# Changing a nanobody's side chains against a bacterial cupin

How does a protein grip a surface where greasy and polar groups lie side by side? This site on a bacterial cupin type-2 domain-containing protein mixes aliphatic side chains and prolines with histidines and charged residues. Covering nonpolar surface is generally favorable, but stripping water from a polar group carries a cost unless a new partner replaces it.

The target sequence is: MDHKHSTPTHQALDVAPFGARLSAAHSSVLFKAEDLEVIRVVLRHGQTLPPHRVPGSVSLQCLEGRLEVMIGQTVHELSAKQLIHLPANMPHAVRALEDSSAIATIVLCSA

The starting nanobody (VHH) is: QVQLQESGGGLVQAGGSLRLSCAASGTTISDLAMGWYRQAPGKEREFVATISGEDITWYADSVKGRFTISRDNAKNTVYLQMNSLKPEDTAVYYCAVYILPEDSSILFNTYWGQGTQVTVSS

Modelled complex:
Amino acid sequence: MDHKHSTPTHQALDVAPFGARLSAAHSSVLFKAEDLEVIRVVLRHGQTLPPHRVPGSVSLQCLEGRLEVMIGQTVHELSAKQLIHLPANMPHAVRALEDSSAIATIVLCSA
Amino acid sequence: QVQLQESGGGLVQAGGSLRLSCAASGTTISDLAMGWYRQAPGKEREFVATISGEDITWYADSVKGRFTISRDNAKNTVYLQMNSLKPEDTAVYYCAVYILPEDSSILFNTYWGQGTQVTVSS
Repeated sequence: MDHKHSTPTHQALDVAPFGARLSAAHSSVLFKAEDLEVIRVVLRHGQTLPPHRVPGSVSLQCLEGRLEVMIGQTVHELSAKQLIHLPANMPHAVRALEDSSAIATIVLCSA
Repeated sequence: QVQLQESGGGLVQAGGSLRLSCAASGTTISDLAMGWYRQAPGKEREFVATISGEDITWYADSVKGRFTISRDNAKNTVYLQMNSLKPEDTAVYYCAVYILPEDSSILFNTYWGQGTQVTVSS
């Protein structure tokens, strides 16, 4: 049985940018399996994901807008159509430089 | 219920210092990220500083080098030390705590305090 926030893995999900509807959009879990979680992240201009670490590897793909990803003392700008890999247990923070949406793909299994 | 109470605001001359405190109740902050935001009249609330449960810190560029976020887990309290204050730092300062719901890896809920006024005169 799928988790309440997930879609069966055999069904395609539309992850196109929200465009004009971004102002009304909210973050949501697209699906969660035992070993993988995929989240559509929506951040308003100036909104942040606070400094944190995730026990598994993360792929963060910007779909629209512009994000600032802080890793240690280095800041990386992530624009639409770009992605960044965040290794397991690497502390990071994210700040939206404009209204943005992104796909976060999170590995849940430990090795 | 999670409650945050800010204190330490006031009137200060440019170049002066203030220390804000944020006492938490209804949750233990020792493993939680905490933050400070501010809102000047007619402007959006903006990020100032954040500290992780492991004391990793991040600052807005406008305050980096002048402000320091810290915590005292024994007092369940987070602080913002503000040095070299400028008139543009005038705002209501809000404390935030970030709590990760059980069913999410990164979608934090944010709980806000009621704010404390900081006024920096020229």

All structures and outcomes here come from computation, and none has been measured. Numbering runs sequentially along each chain and follows no antibody scheme. Changes are always in the binder, and target residues are labelled as such. Each variant is built on and compared with the baseline, the best design so far.

## I56→L, L107→K and F108→L

Q: What follows from I56→L in CDR2 with L107→K and F108→L in CDR3?

A: The variant greatly underperforms the starting design in silico. Originally I56 touches target P91, L107 meets target S27, S28 and I39, and F108 covers target P50 and H52. The variant cannot be placed reliably. A charge beside target I39 and the loss of an aromatic ring are both plausible causes.

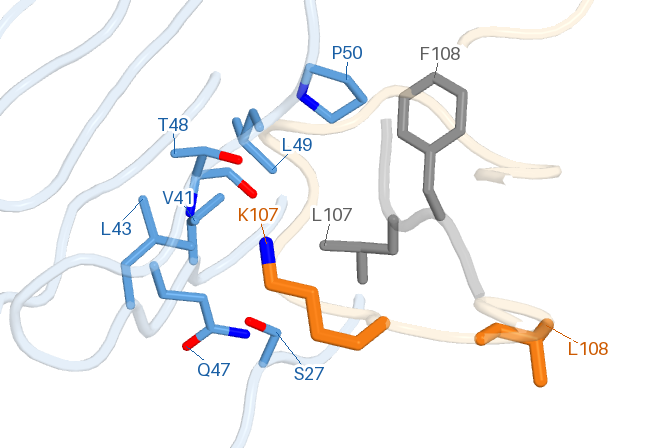
F108→L and L107→K are overlaid on the baseline pose near target S27, L49 and P50, with old side chains gray, new ones orange and target residues blue. Here and below, any dashes link polar atoms that lie close in one sampled model; the description keeps to bonds found in a majority of the models.

## A33→P and Y98→W

Q: How does A33→P in CDR1 fare with Y98→W in CDR3?

A: It performs about the same in silico, so the baseline stays. Both positions still touch target P50, and P33 also reaches target P51. Elsewhere, hydrogen bonds to target H45 and G72 appear, while W58 leaves target R95 and S105 leaves target I106. The gains and losses may cancel.

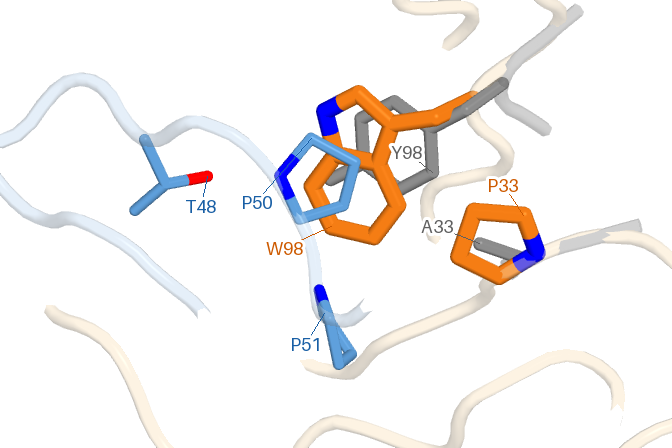
A33→P and Y98→W appear beside target T48, P50 and P51.

## S52→I and E54→P

Q: What happens when CDR2 takes S52→I and E54→P?

A: The pair underperforms in silico and is dropped. In the baseline, S52 rests on target P51 and E54 forms a salt bridge with target R53. No dependable pose emerges, but proline cannot pair with a charge, and isoleucine may crowd the space serine occupies.

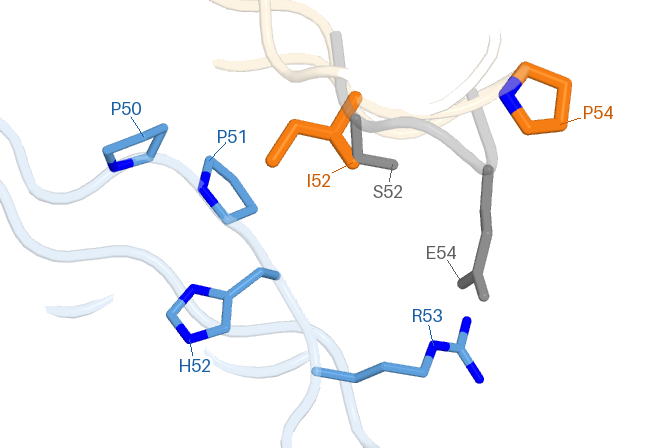
S52→I and E54→P are shown with target P51 and R53.

## E54→F, D103→E and F108→K

Q: What is the effect of E54→F in CDR2 plus D103→E and F108→K in CDR3?

A: This variant underperforms by a wide margin in silico, and its placement is uncertain. D103 only grazes the target, so likelier causes are losing the salt bridge to target R53 and putting lysine where a ring covers target P50 and H52.

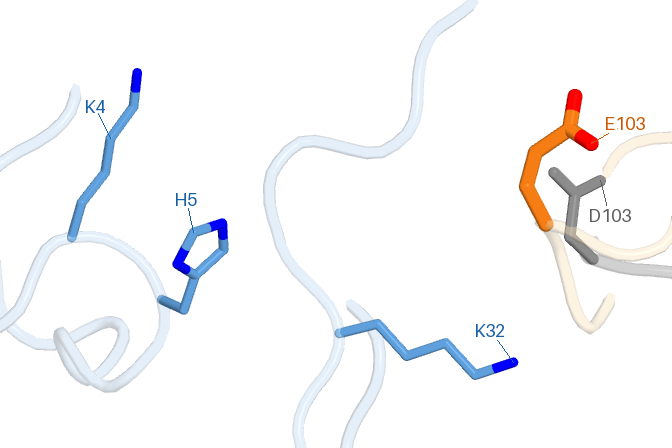
D103→E is drawn with target K4, H5 and K32.

## Y98→N and F108→L

Q: How does the design respond to Y98→N and F108→L in CDR3?

A: It heavily underperforms in silico, with no trustworthy pose. Both original rings lie against target P50. Aromatic faces pair well with proline's ring, an interaction that neither asparagine nor leucine can reproduce, which may explain the decline.

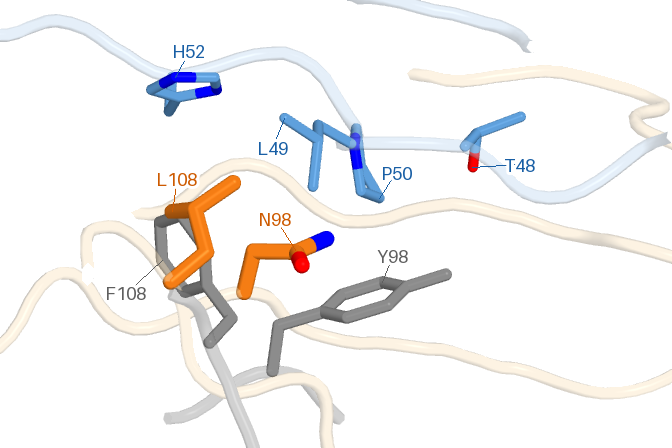
F108→L and Y98→N appear near target T48, P50 and H52.

## W58→Y and P101→R

Q: What comes of W58→Y in CDR2 with P101→R in CDR3?

A: The variant outperforms in silico and becomes the baseline. W58 spans target E68, M70, A93, V94 and R95, whereas Y58 settles against target P51, M70 and A93. P101 has no lasting contact, and R101 merely brushes target S27. The smaller ring may fit this patch better, although neither change is tested alone.

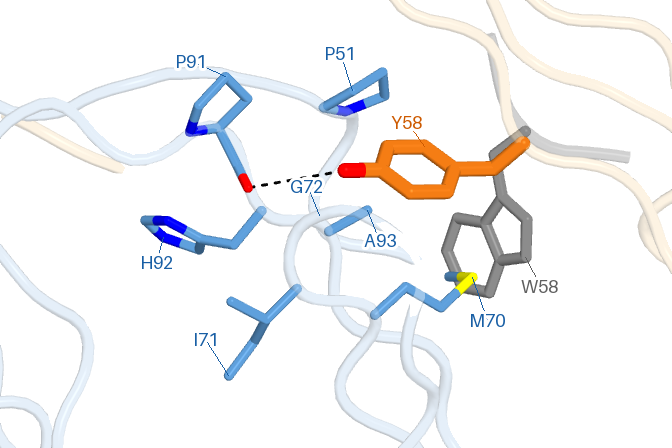
W58→Y is shown among target P51, M70, G72 and A93.

## T50→Y and I56→S

Q: Where do the CDR2 changes T50→Y and I56→S leave the design?

A: It underperforms the baseline in silico. Y50 keeps threonine's contact with target P51 and adds packing and a hydrogen bond to target T48. However, position 56 lets go of target P91, F47 of target R95, and Y58 of target A93. The lost packing apparently outweighs the new bond.

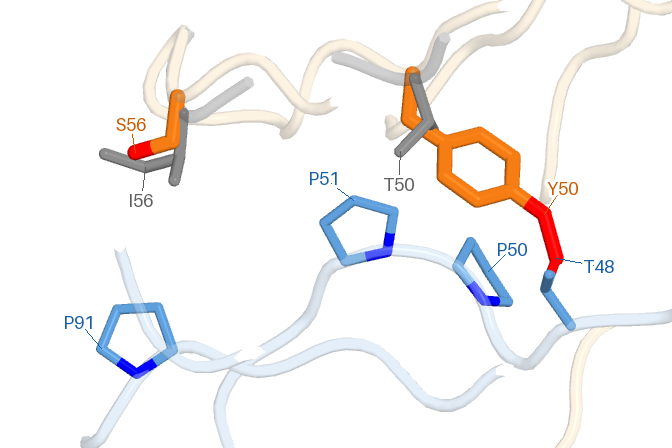
T50→Y and I56→S are drawn with target T48, P51 and P91.

## Y58→S, I106→L and L107→A

Q: What results from Y58→S in CDR2 with I106→L and L107→A in CDR3?

A: The combination underperforms badly in silico and has no reliable pose. In the baseline, binder I106 meets target I39 and I106, L107 meets target S27 and I39, and Y58 covers the patch around target M70. Serine and alanine probably remove too much nonpolar surface.

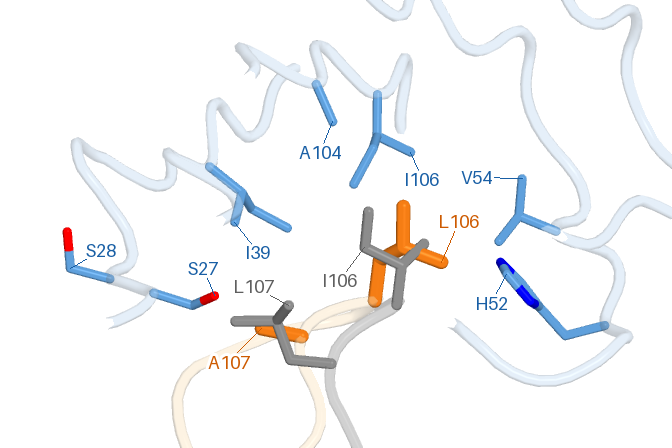
I106→L and L107→A appear with target S27, I39 and I106.

## A33→F and I51→L

Q: How do A33→F in CDR1 and I51→L in CDR2 compare with the baseline?

A: They greatly underperform it in silico. F33 extends alanine's contact with target P50 to P51 and H52, while position 51 loses its faint touch on target P51. Meanwhile S52, I56 and Y58 part from target P51, P91 and A93, respectively. The bulky ring may be pushing CDR2 away.

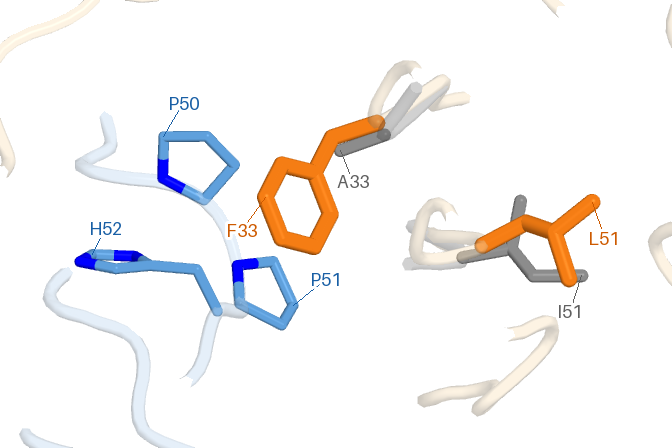
A33→F and I51→L are shown by target P50, P51 and H52.

## Y58→M and D103→G

Q: What do Y58→M in CDR2 and D103→G in CDR3 do together?

A: They underperform in silico. Methionine touches target P51, M70 and A93 just as tyrosine does, and position 103 stays marginal, so the contacts do not explain the result. Greater flexibility in the side chain or the loop is one possibility.

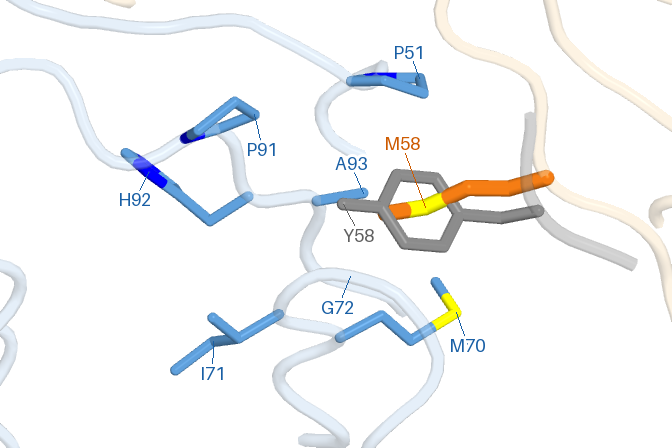
Y58→M is drawn among target P51, M70 and A93.

## A33→I, S52→H and Y58→H

Q: What happens with A33→I in CDR1 plus S52→H and Y58→H in CDR2?

A: In silico, the variant underperforms sharply. Packing at each changed position fades to a glancing touch around target P51. E54 also loses its salt bridge to target R53, and F47 and I56 leave target R95 and P91. Added bulk at 33 and 52 may keep this face from seating.

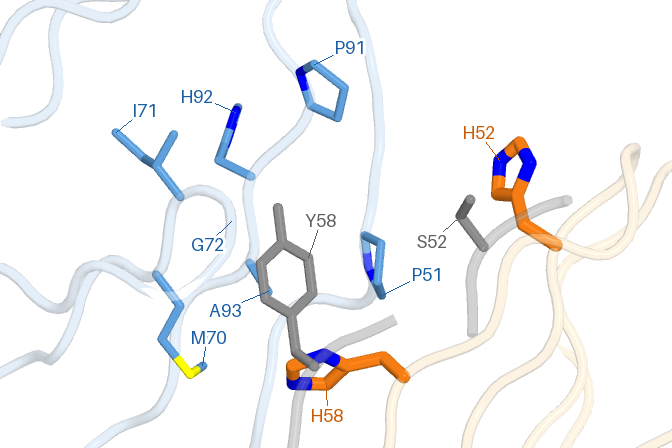
Y58→H and S52→H appear near target P51, M70 and P91.

## S105→H and T110→E

Q: How does CDR3 fare with S105→H and T110→E?

A: This variant outperforms in silico, and both changes carry forward. H105 preserves serine's hydrogen bonds to target E37 while adding packing against target E37, P55 and L108. E110 hydrogen-bonds to target Q47, where threonine has no stable partner, and framework Y37 gains packing on target T48. Either change could supply the benefit.

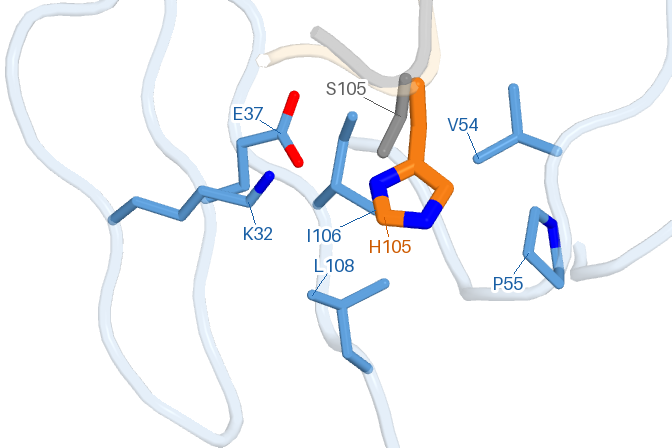
S105→H is shown with target E37, P55 and L108.

## F108→I and E110→F

Q: What follows from F108→I and E110→F in CDR3?

A: The pair underperforms by a large margin in silico. I108 keeps target P50 but trades target H52 for L49. F110 leans on target T48 and gives up the bond to target Q47. Packing by Y37 and H105 also diminishes. A ring at 110 seemingly cannot make up for these losses.

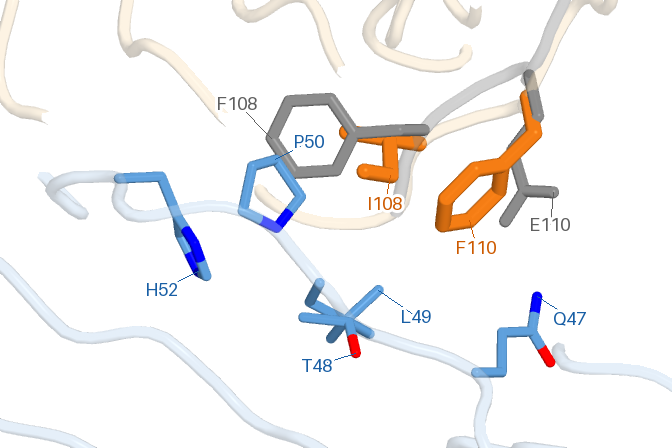
F108→I and E110→F are drawn beside target Q47, T48, P50 and H52.

## I51→L, Y58→I and S104→Q

Q: What is the effect of I51→L and Y58→I in CDR2 with S104→Q in CDR3?

A: The design underperforms in silico. L51 makes no lasting contact, and I58 keeps target P51 and M70 but misses A93. Q104 bonds to target E37 as serine does, yet H105 loses its hold on that residue. The longer glutamine may displace H105, at a cost that new contacts with target K32 and V54 do not repay.

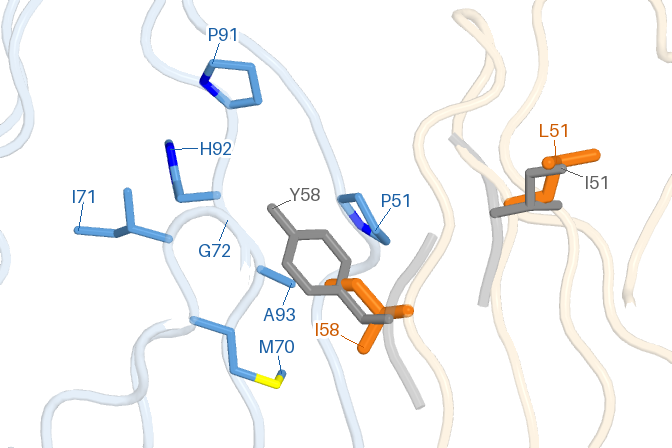
Y58→I and I51→L appear with target P51, M70 and A93.

## Y58→S and Y98→F

Q: How does Y58→S in CDR2 perform alongside Y98→F in CDR3?

A: The variant underperforms the baseline in silico. F98 still lies against target P50, but S58 no longer holds the target, and E54 and I56 lose packing on target R53 and P91. This suggests that the ring at 58 helps seat the rest of CDR2.

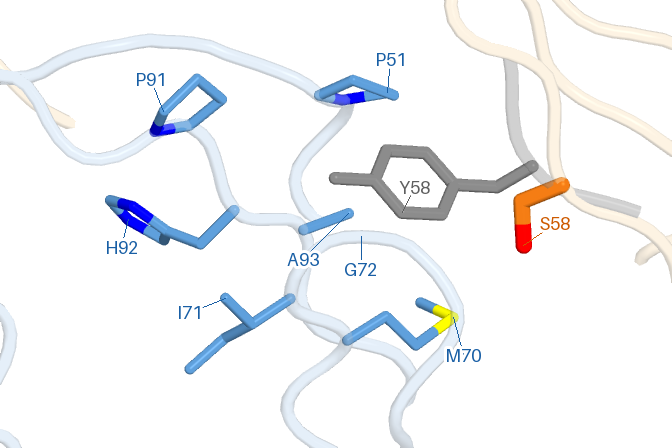
Y58→S is shown near target P51, M70 and P91.

## S52→I and L107→T

Q: What comes of S52→I in CDR2 and L107→T in CDR3?

A: Together they underperform severely in silico, leaving no credible pose. Isoleucine may be too large for serine's place against target P51, while the shorter, more polar threonine may not cover target S27, S28 and I39 as leucine does.

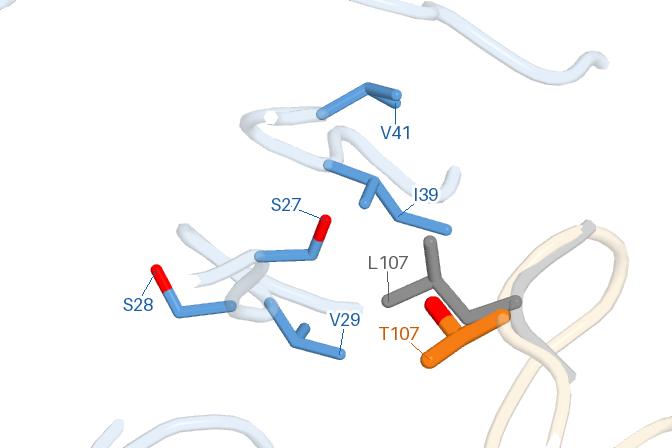
L107→T is drawn with target S27, S28 and I39.

## Y98→D and F108→Q

Q: What happens when CDR3 takes Y98→D and F108→Q?

A: The variant greatly underperforms in silico, and its position on the target is unresolved. Both rings that meet target P50 give way to polar groups, which probably pay to shed water and gain little from a proline side chain.

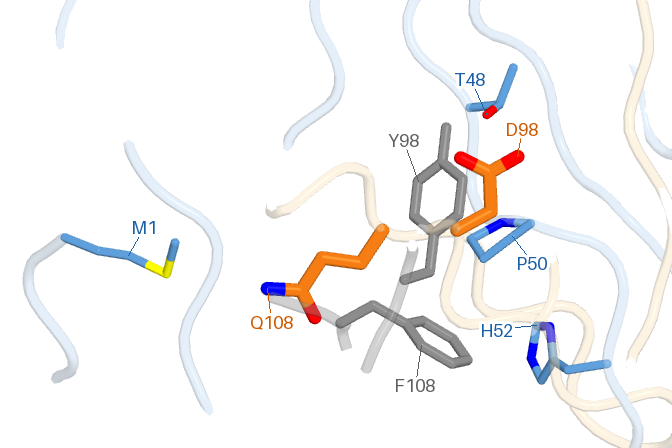
F108→Q and Y98→D are overlaid on the baseline pose near target T48, P50 and H52.

## G53→S, E102→P and I106→W

Q: What results from G53→S in CDR2 with E102→P and I106→W in CDR3?

A: The variant outperforms in silico and becomes the baseline. Binder I106 touches only target I39 and I106. W106 leaves target I39 and reaches target V41, L49, V58, L60, V94, A104 and I106, with packing and hydrogen bonds to target H52 and H92. Indole plausibly suits this pocket because it combines a broad nonpolar face with a hydrogen-bond donor.

Elsewhere, Y58 gains a bond to the backbone of target G72, while H105 sheds packing on target E37 and P55. Neither S53 nor P102 holds the target, so tryptophan is the likeliest contributor, though the other changes could help by shaping their loops.

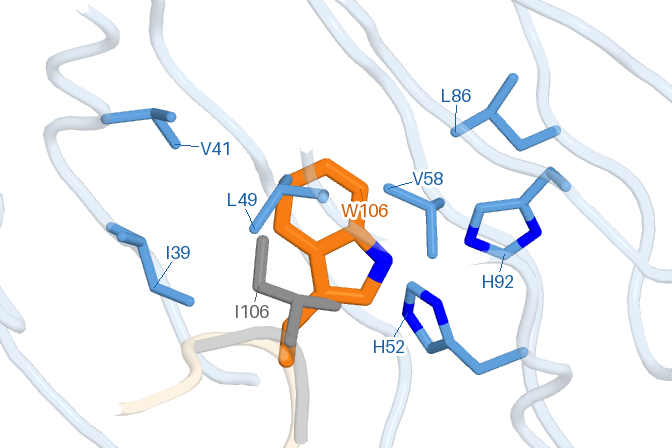
I106→W appears among target V41, L49, H52, V58 and H92.

## What this target wants from a binder

The last variant is the best overall and far outperforms the starting design in silico, with a confidently predicted interface. It carries G53→S, W58→Y, P101→R, E102→P, S105→H, I106→W and T110→E.

Its sequence is: QVQLQESGGGLVQAGGSLRLSCAASGTTISDLAMGWYRQAPGKEREFVATISSEDITYYADSVKGRFTISRDNAKNTVYLQMNSLKPEDTAVYYCAVYILRPDSHWLFNEYWGQGTQVTVSS

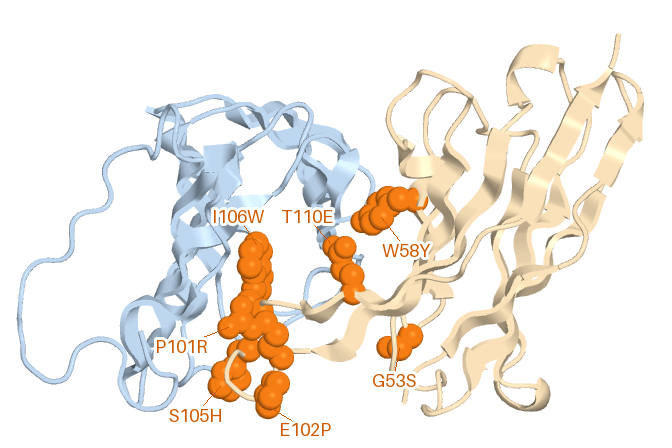
The final complex shows the target in pale blue and the binder in pale orange, with side chains that differ from the start as orange spheres.

The predictions favor a CDR3 with tryptophan at 106 in the histidine-containing hydrophobic pocket, leucine at 107 against target I39, and aromatic rings at 98 and 108 on target P50. Around this core they favor polar partners: S104 and H105 for target E37, E110 for target Q47, and E54 for target R53. In CDR2, tyrosine at 58 and isoleucine at 56 cover the patch around target M70 and P91, while framework Y37 and F47 meet target T48.

The predictions disfavor bulky residues at 33 and 52, nonaromatic ones at 58, 98 and 108, and short or charged ones at 107, as well as new contacts that unseat CDR2. Because every variant combines changes, each of these preferences remains an inference.